# Substitutions in a minibinder against a bacterial toxin 35 domain

The target was a bacterial toxin 35 domain-containing protein from Bacillota, possibly a single domain of it, with the sequence: MPSSKVHDAIGKLNSNQIKHIINGSKKSNHQWEKLVPDKNWGKIKEIIIDVMHNGADIPYKSVSSRVKMVNGQLVQVTYKKLPDGTIRISDAWVK

Its site combined strands bearing exposed hydrophobic side chains with more polar loops and helices, rich in lysine, histidine and serine. The binder was a 63-residue miniprotein that met this surface with a long loop and its first helix, and it began as: QDEDFDYEDAYGPNGPYAEPTEEEQNPASAYARRRLRRLRRIALAHEVRTNGSRAALAMLLAL

Predicted complex (target, then binder):
Amino acid sequence: MPSSKVHDAIGKLNSNQIKHIINGSKKSNHQWEKLVPDKNWGKIKEIIIDVMHNGADIPYKSVSSRVKMVNGQLVQVTYKKLPDGTIRISDAWVK
Amino acid sequence: QDEDFDYEDAYGPNGPYAEPTEEEQNPASAYARRRLRRLRRIALAHEVRTNGSRAALAMLLAL
Repeated sequence: MPSSKVHDAIGKLNSNQIKHIINGSKKSNHQWEKLVPDKNWGKIKEIIIDVMHNGADIPYKSVSSRVKMVNGQLVQVTYKKLPDGTIRISDAWVK
Repeated sequence: QDEDFDYEDAYGPNGPYAEPTEEEQNPASAYARRRLRRLRRIALAHEVRTNGSRAALAMLLAL
């Protein structure tokens, strides 16, 4: 995954998307405390970048994803590749 | 916050950005455990192939 496209995708996340990535939803705990005890976005963001650069690309439901082991935990980041080659990160969690 | 987005609709089971279900995340589920092991294997194999990671190889062999 090209570094500039990953950087741009991170920069396009708004505050509500960031809160969702960090906390999940009522039905889905994203478990970031397993890797980042204080759930600091700066640290979570660095992990997401690492997964997007170095992770294995696999399909996930209706979108694409990358998976990587990080300090013994599996991290999965979901994204969509637009027709113009732009990347939009949709979600990320610890499994 | 001016760009509020209805995350329940987008990330629900029928949305384009579907999240894991409770069953997919259930640690007591044999299905969930098997799927997680498969994902770990895929991720570790990728690191071995791309980086020659000895740590990833050791973890892969231990699965």

All structures and changes in binding described here were computed from predicted complexes and were not measured. Each trial was made on, and compared with, the best design so far, called the template.

## Charged positions in the helix and loop

The first trial, R35E/R40M, was predicted to strengthen binding and became the template. Binder M40 lay against target M69 and L74, as the arginine had, while position 35 gave up a marginal contact with target Y60. Methionine plausibly suited this hydrophobic patch better, although the binder's more negative charge may also have helped near the target's lysines.

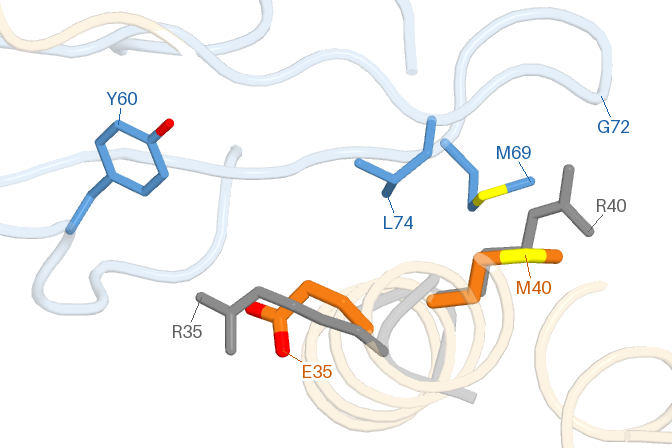
R35E and R40M are shown with target Y60, M69 and L74, with old side chains in gray, new ones in orange and target residues in blue. The close-ups each come from a single predicted structure, whose polar contacts are dashed; a bond that most other predictions lack is treated as absent in the text.

E19H/M59E left the modelled interaction about the same and was not kept. Binder E19 had hydrogen-bonded to target H20, S25, S28 and H30, but sat near the like charge of target D91. In a shifted pose, histidine kept only the S25 bond and rested against the other three residues, so relief of repulsion may have offset the lost bonds. Position 59 still only grazed target M69.

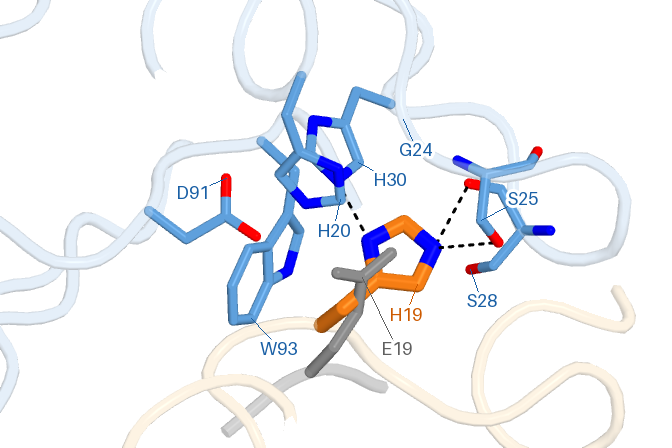
E19H is shown with target H20, S25, S28, H30 and D91.

With E24H/E47M, the design was predicted to bind far more weakly. Salt bridges from binder E24 to target K61 and from binder E47 to target K68 both disappeared, and neither replacement found a stable partner. The pose also moved, costing binder E19 and Q25 hydrogen bonds. Lost charge pairing was a likely cause, though the two losses could not be separated.

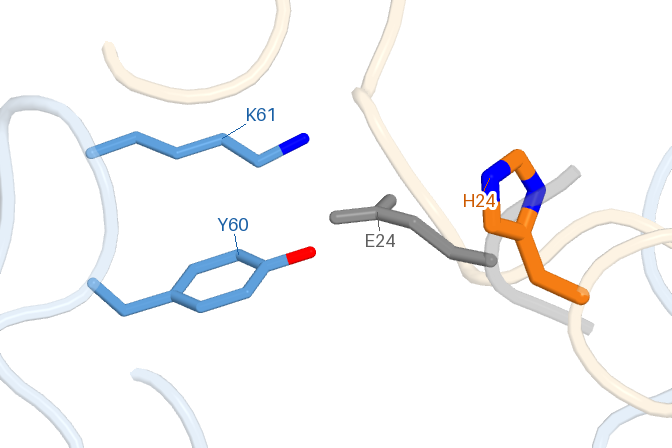
E24H is shown with target Y60 and K61.

H46F/E47Y weakened the modelled interaction. Phenylalanine still covered target G55 and A56 but could not reproduce the histidine's hydrogen bonds to the backbone of target N54 and G55. Tyrosine touched target K68 without forming a salt bridge. Aromatic contact apparently did not make up for the polar interactions it replaced.

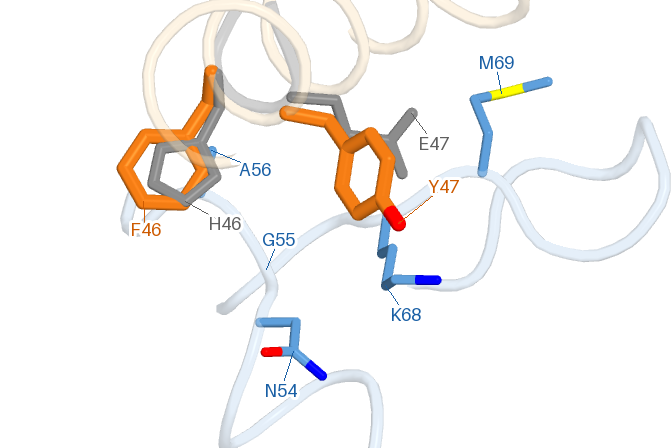
H46F and E47Y are shown with target N54, G55, A56 and K68.

Y17F/E24D was predicted to be harmless, but did not displace the template. Binder F17 reached target V63, whereas the tyrosine had lacked a steady partner in the template, and the shorter aspartate lost the bridge to target K61. As the pose shifted, target S28 bonded to the backbone of binder P20 instead of to Q25. Gains and losses may have cancelled.

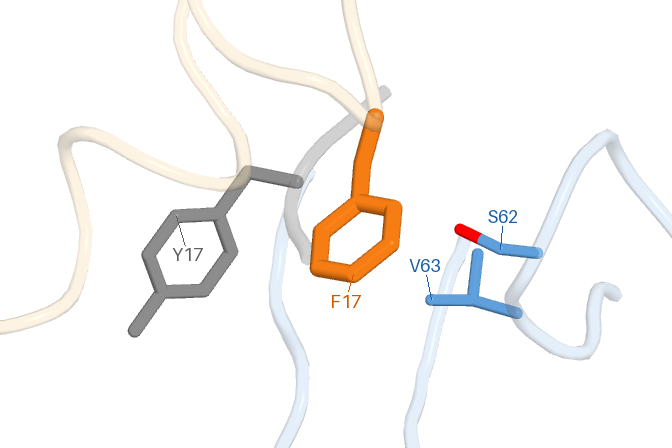
Y17F is shown with target S62 and V63, the old binder overlaid on the new pose.

## The N-terminal segment and the middle of the helix

Y7L/A43L was predicted to be very harmful, and the variant could not be placed reliably on the target. In the template, binder A43 had sat against target V67 and K68, while Y7 had no lasting contact. A branched leucine may have fitted poorly at position 43, but without a dependable structure this remained conjecture.

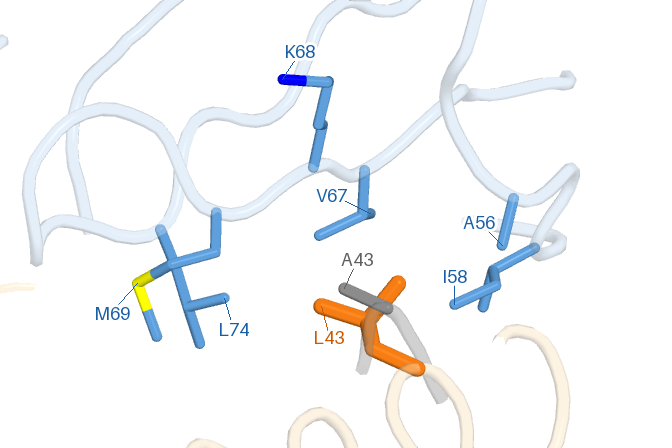
A43L is shown with target V67, K68 and M69.

D4S/Y7W made little difference to predicted binding and was set aside. Binder position 4 engaged the target in neither form, and tryptophan at position 7 only brushed target Q17. The larger ring apparently found little surface to bury.

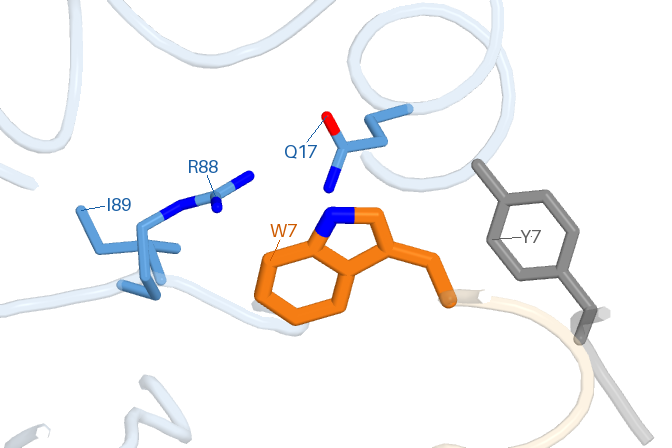
Y7W is shown with target Q17, R88 and I89, the old binder overlaid on the new pose.

After L39N/A43Y, the modelled interaction was essentially unchanged, and the template stood. Binder position 39 exchanged target L74 for I58 while staying against K95, and Y43 added target M69 to the alanine's contacts. Binder E19 meanwhile lost its bonds to target S28 and H30. Since tyrosine was accommodated here, size at position 43 could not alone explain the earlier leucine result.

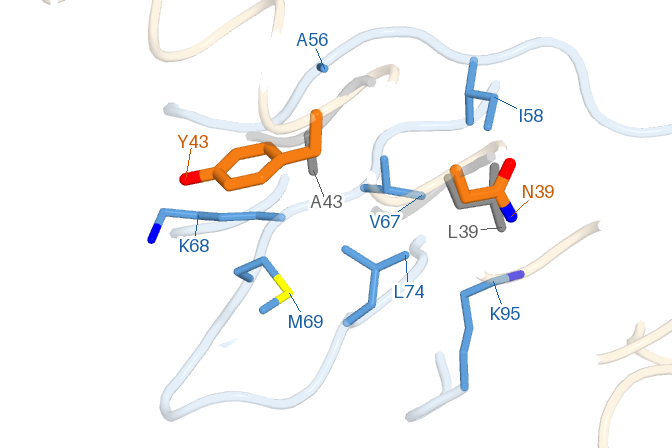
L39N and A43Y are shown with target I58, V67, K68, M69, L74 and K95.

Y11F/A55K was predicted to be neutral and was not retained. Phenylalanine settled against target S90, which the tyrosine had only skimmed, and binder position 55 stayed out of the interface. Binder Q25 lost hydrogen bonds to target K27 and S28, perhaps offsetting the closer packing.

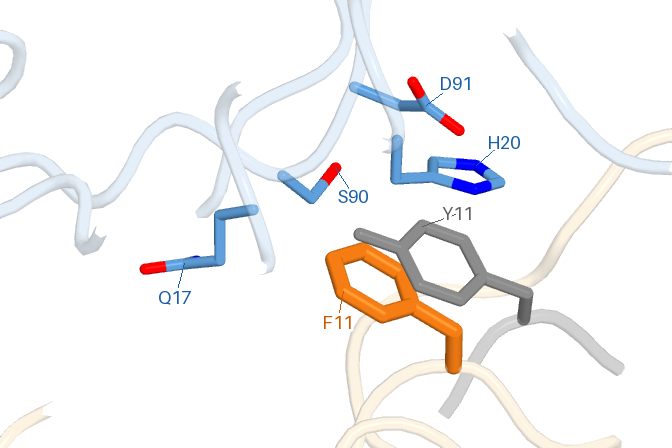
Y11F is shown with target Q17, H20, S90 and D91.

## Along the binder's loop

Q25Y/L39N was predicted to weaken binding. Binder Q25 had hydrogen-bonded to target S28 and the backbone of K27 and N29. Tyrosine spread over target S28, N29, Q31 and W93 but kept only the N29 bond, while binder position 39 traded target K95 for I58. The earlier tolerance of L39N pointed toward the lost glutamine bonds, although its partner substitution had been different.

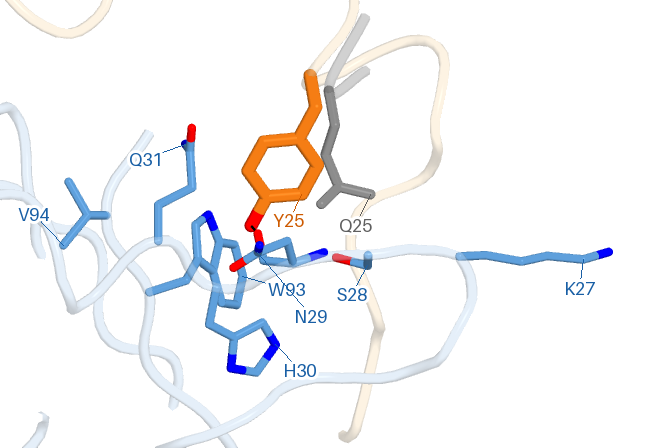
Q25Y is shown with target K27, S28, N29, Q31 and W93.

The Y7F/G15S variant was expected to bind about as well as the template, which stayed in place. The pose shifted, yet binder F7 made only glancing contact with target Q17 and S90, and S15, like the glycine, had no consistent partner.

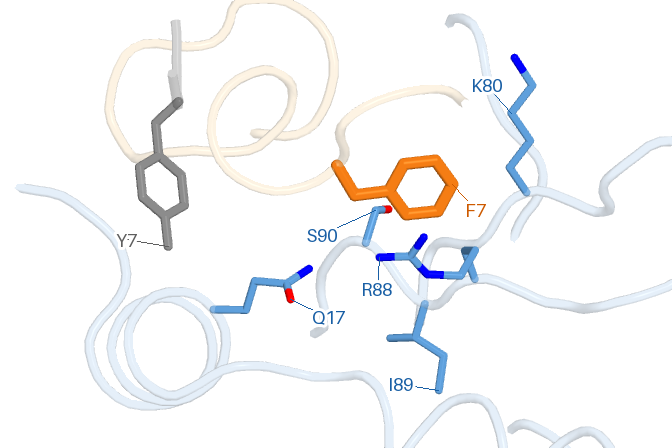
Y7F is shown with target Q17 and S90, the old binder overlaid on the new pose.

With A18V/T21D, the modelled interaction got stronger, and both substitutions entered the template. Binder A18 had contacted only target Y60, whereas valine also reached K61 and V63, suggesting that its extra methyl groups filled out a nonpolar contact. Position 21 remained at the fringe of target K61, where a negative charge might also have contributed. Elsewhere, binder Y11 engaged target S90, and binder E19 lost both its bonds to target S28 and H30 and its close approach to D91.

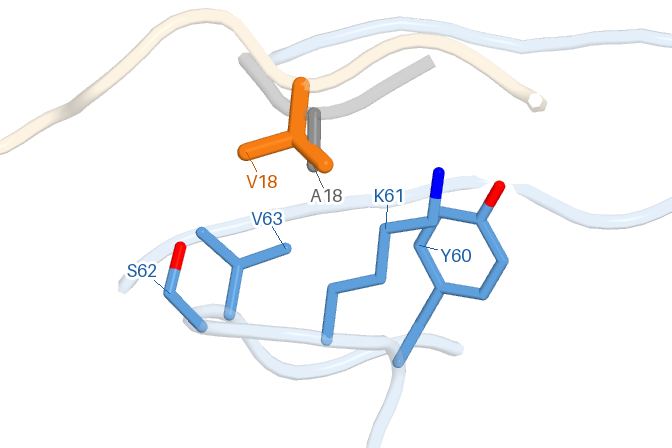
A18V is shown with target Y60, K61 and V63.

Y11L/E19Y had no appreciable effect on predicted binding and was dropped. Leucine gave up the hydrogen bonds that binder Y11 had made with target R88 and S90. Tyrosine at position 19 lost those to target S25 and K61, lying only loosely by S90 and D91. The contacts did not explain why these losses cost so little.

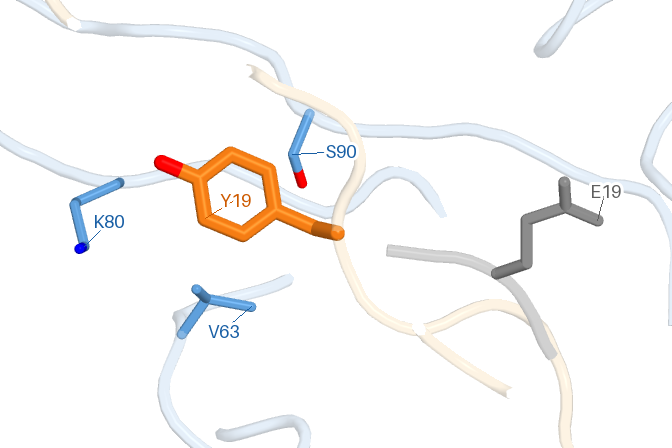
E19Y is shown with target V63, K80 and S90, the old binder overlaid on the new pose.

G15W/P16Y was predicted to be harmless, though not enough of a gain to keep. Binder W15 scarcely reached target R88, and position 16 exchanged a backbone hydrogen bond to target S90 for contact with K80. Binder A10 and Y11 lost packing, so the added rings seemed mainly to redistribute contact.

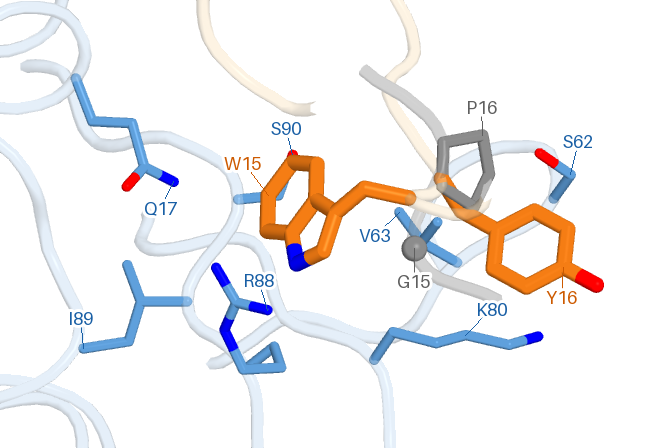
G15W and P16Y are shown with target K80, R88 and S90.

## The helix face and the loop's contact points

P16H/L44F made the modelled interaction much weaker. Binder H16 preserved the backbone bond to target S90 and added contacts with V63 and K80, but F44 lost the leucine's hold on target M69. Because position 16 had already accepted a ring, the loss at position 44 was the likelier cause.

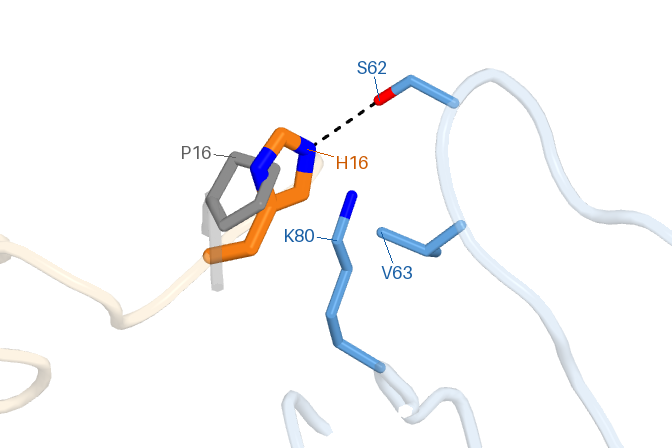
P16H is shown with target S62, V63 and K80.

Under D9E/E24V, predicted binding held steady, and the template was unchanged. Binder E24 had bonded to target Y60 and formed salt bridges with K61 and K95, whereas valine leaned on target W93. Binder D21 picked up target Y60, and position 9 lost only a faint contact with target N14. The bridges thus appeared replaceable, which cast suspicion on E47M in the earlier E24H/E47M pair.

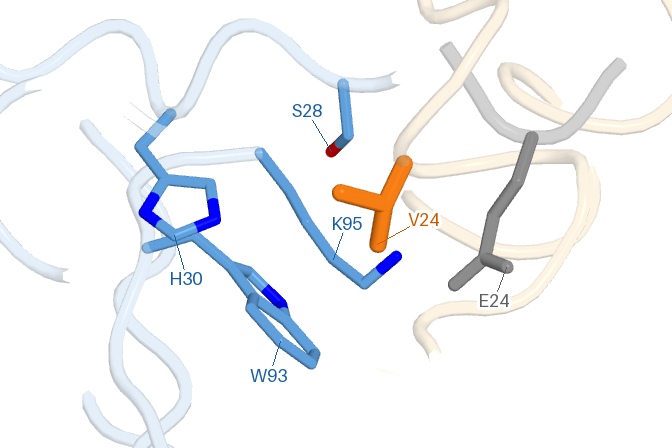
E24V is shown with target W93 and K95, the old binder overlaid on the new pose.

P20I/E47Y was predicted to weaken binding greatly, and no trustworthy arrangement of the complex emerged. Binder P20 had rested on target W93, and binder E47 had paired with target K68. Proline also restrains the backbone, so a looser loop may have compounded the loss of the salt bridge.

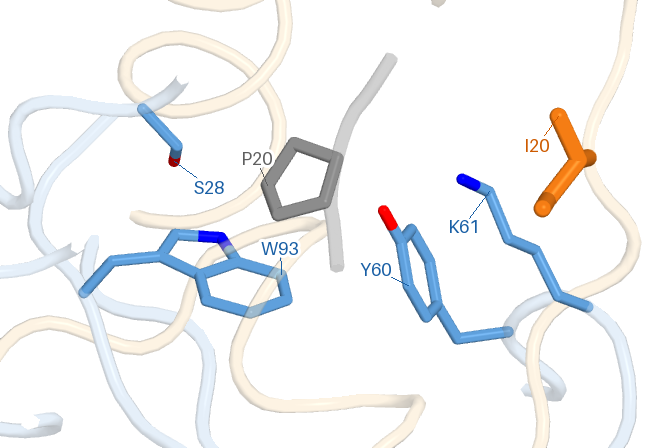
P20I is shown with target S28, Y60, K61 and W93, the variant overlaid on the earlier design's pose.

The L36E/L44F design was predicted to bind much more weakly. Binder L36 had lain against target L74 and K95, which glutamate hardly reached, and F44 again failed to hold target M69. Loss of hydrophobic packing along the helix was a reasonable explanation, although binder E19 also moved back toward the like charge of target D91.

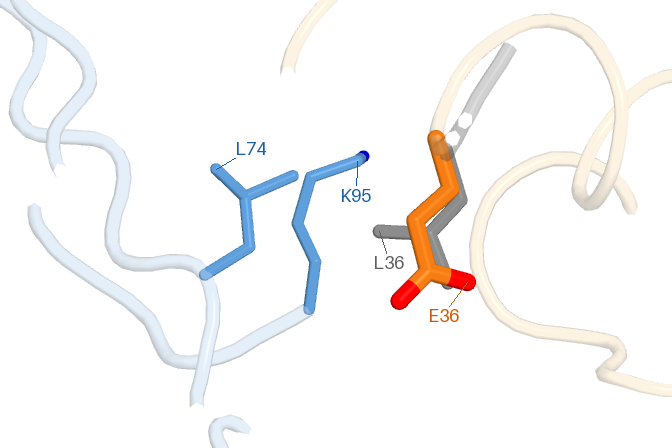
L36E is shown with target L74 and K95.

## The acidic N-terminus

D6E/E8D was predicted to be helpful and was carried forward. The longer binder E6 just reached target K19, perhaps allowing a weak attraction, while position 8 stayed unengaged. Binder E19 regained its bond to target H30 along with its proximity to D91, and binder F5 and Y11 released target N16 and S90, respectively. These mixed changes did not clearly account for the gain.

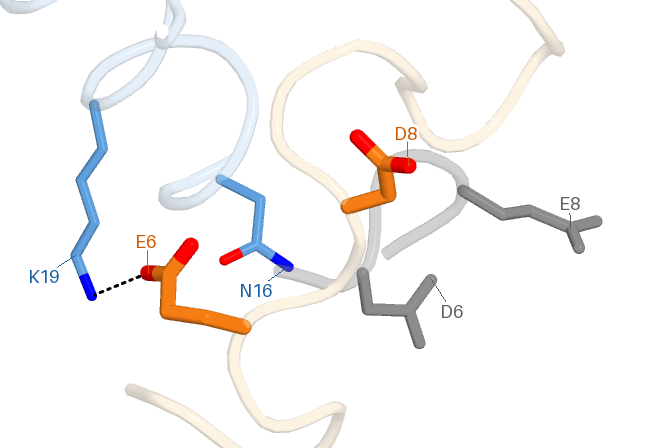
D6E and E8D are shown with target N16 and K19, the old binder overlaid on the new pose.

## The interface as a whole

The best design combined R35E/R40M, A18V/T21D and D6E/E8D and was predicted to bind far more tightly than the starting design. Its sequence was: QDEDFEYDDAYGPNGPYVEPDEEEQNPASAYARRELRRLMRIALAHEVRTNGSRAALAMLLAL

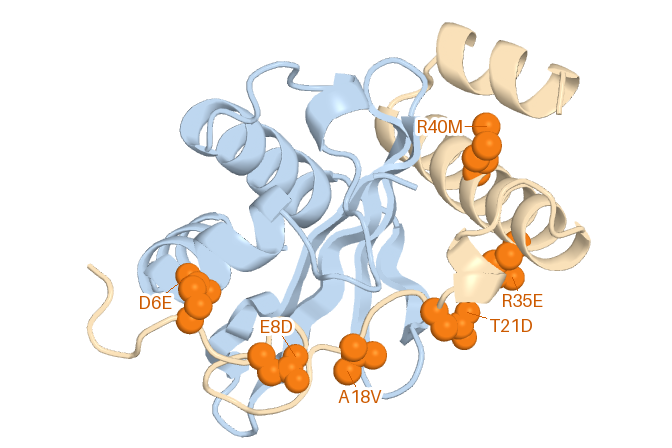
The final complex is shown with the target in pale blue, the binder in pale orange and side chains that differ from the start as orange spheres.

The predictions favored a binder helix with a nonpolar face, formed by L36, L39, M40, I42, A43 and L44, over target I58, V67, M69 and L74. Beside that face, they favored a hydrogen-bonding histidine at binder position 46 and a glutamate at 47 paired with target K68. In the binder's loop, the preferred combination was valine at 18 against target Y60, K61 and V63, proline at 20 on target W93, and glutamine at 25 bonding to the backbone of target K27 and N29. Binder positions 11, 19 and 24 each accepted quite different side chains.

Since substitutions always came in pairs, these assignments to single positions remained inferences. The most consistent predicted penalties accompanied removal of binder E47 and phenylalanine at 44. On thinner evidence, the predictions also argued against glutamate at 36, leucine at 43, isoleucine at 20, and aromatic replacements that sacrificed hydrogen bonds at 25 or 46.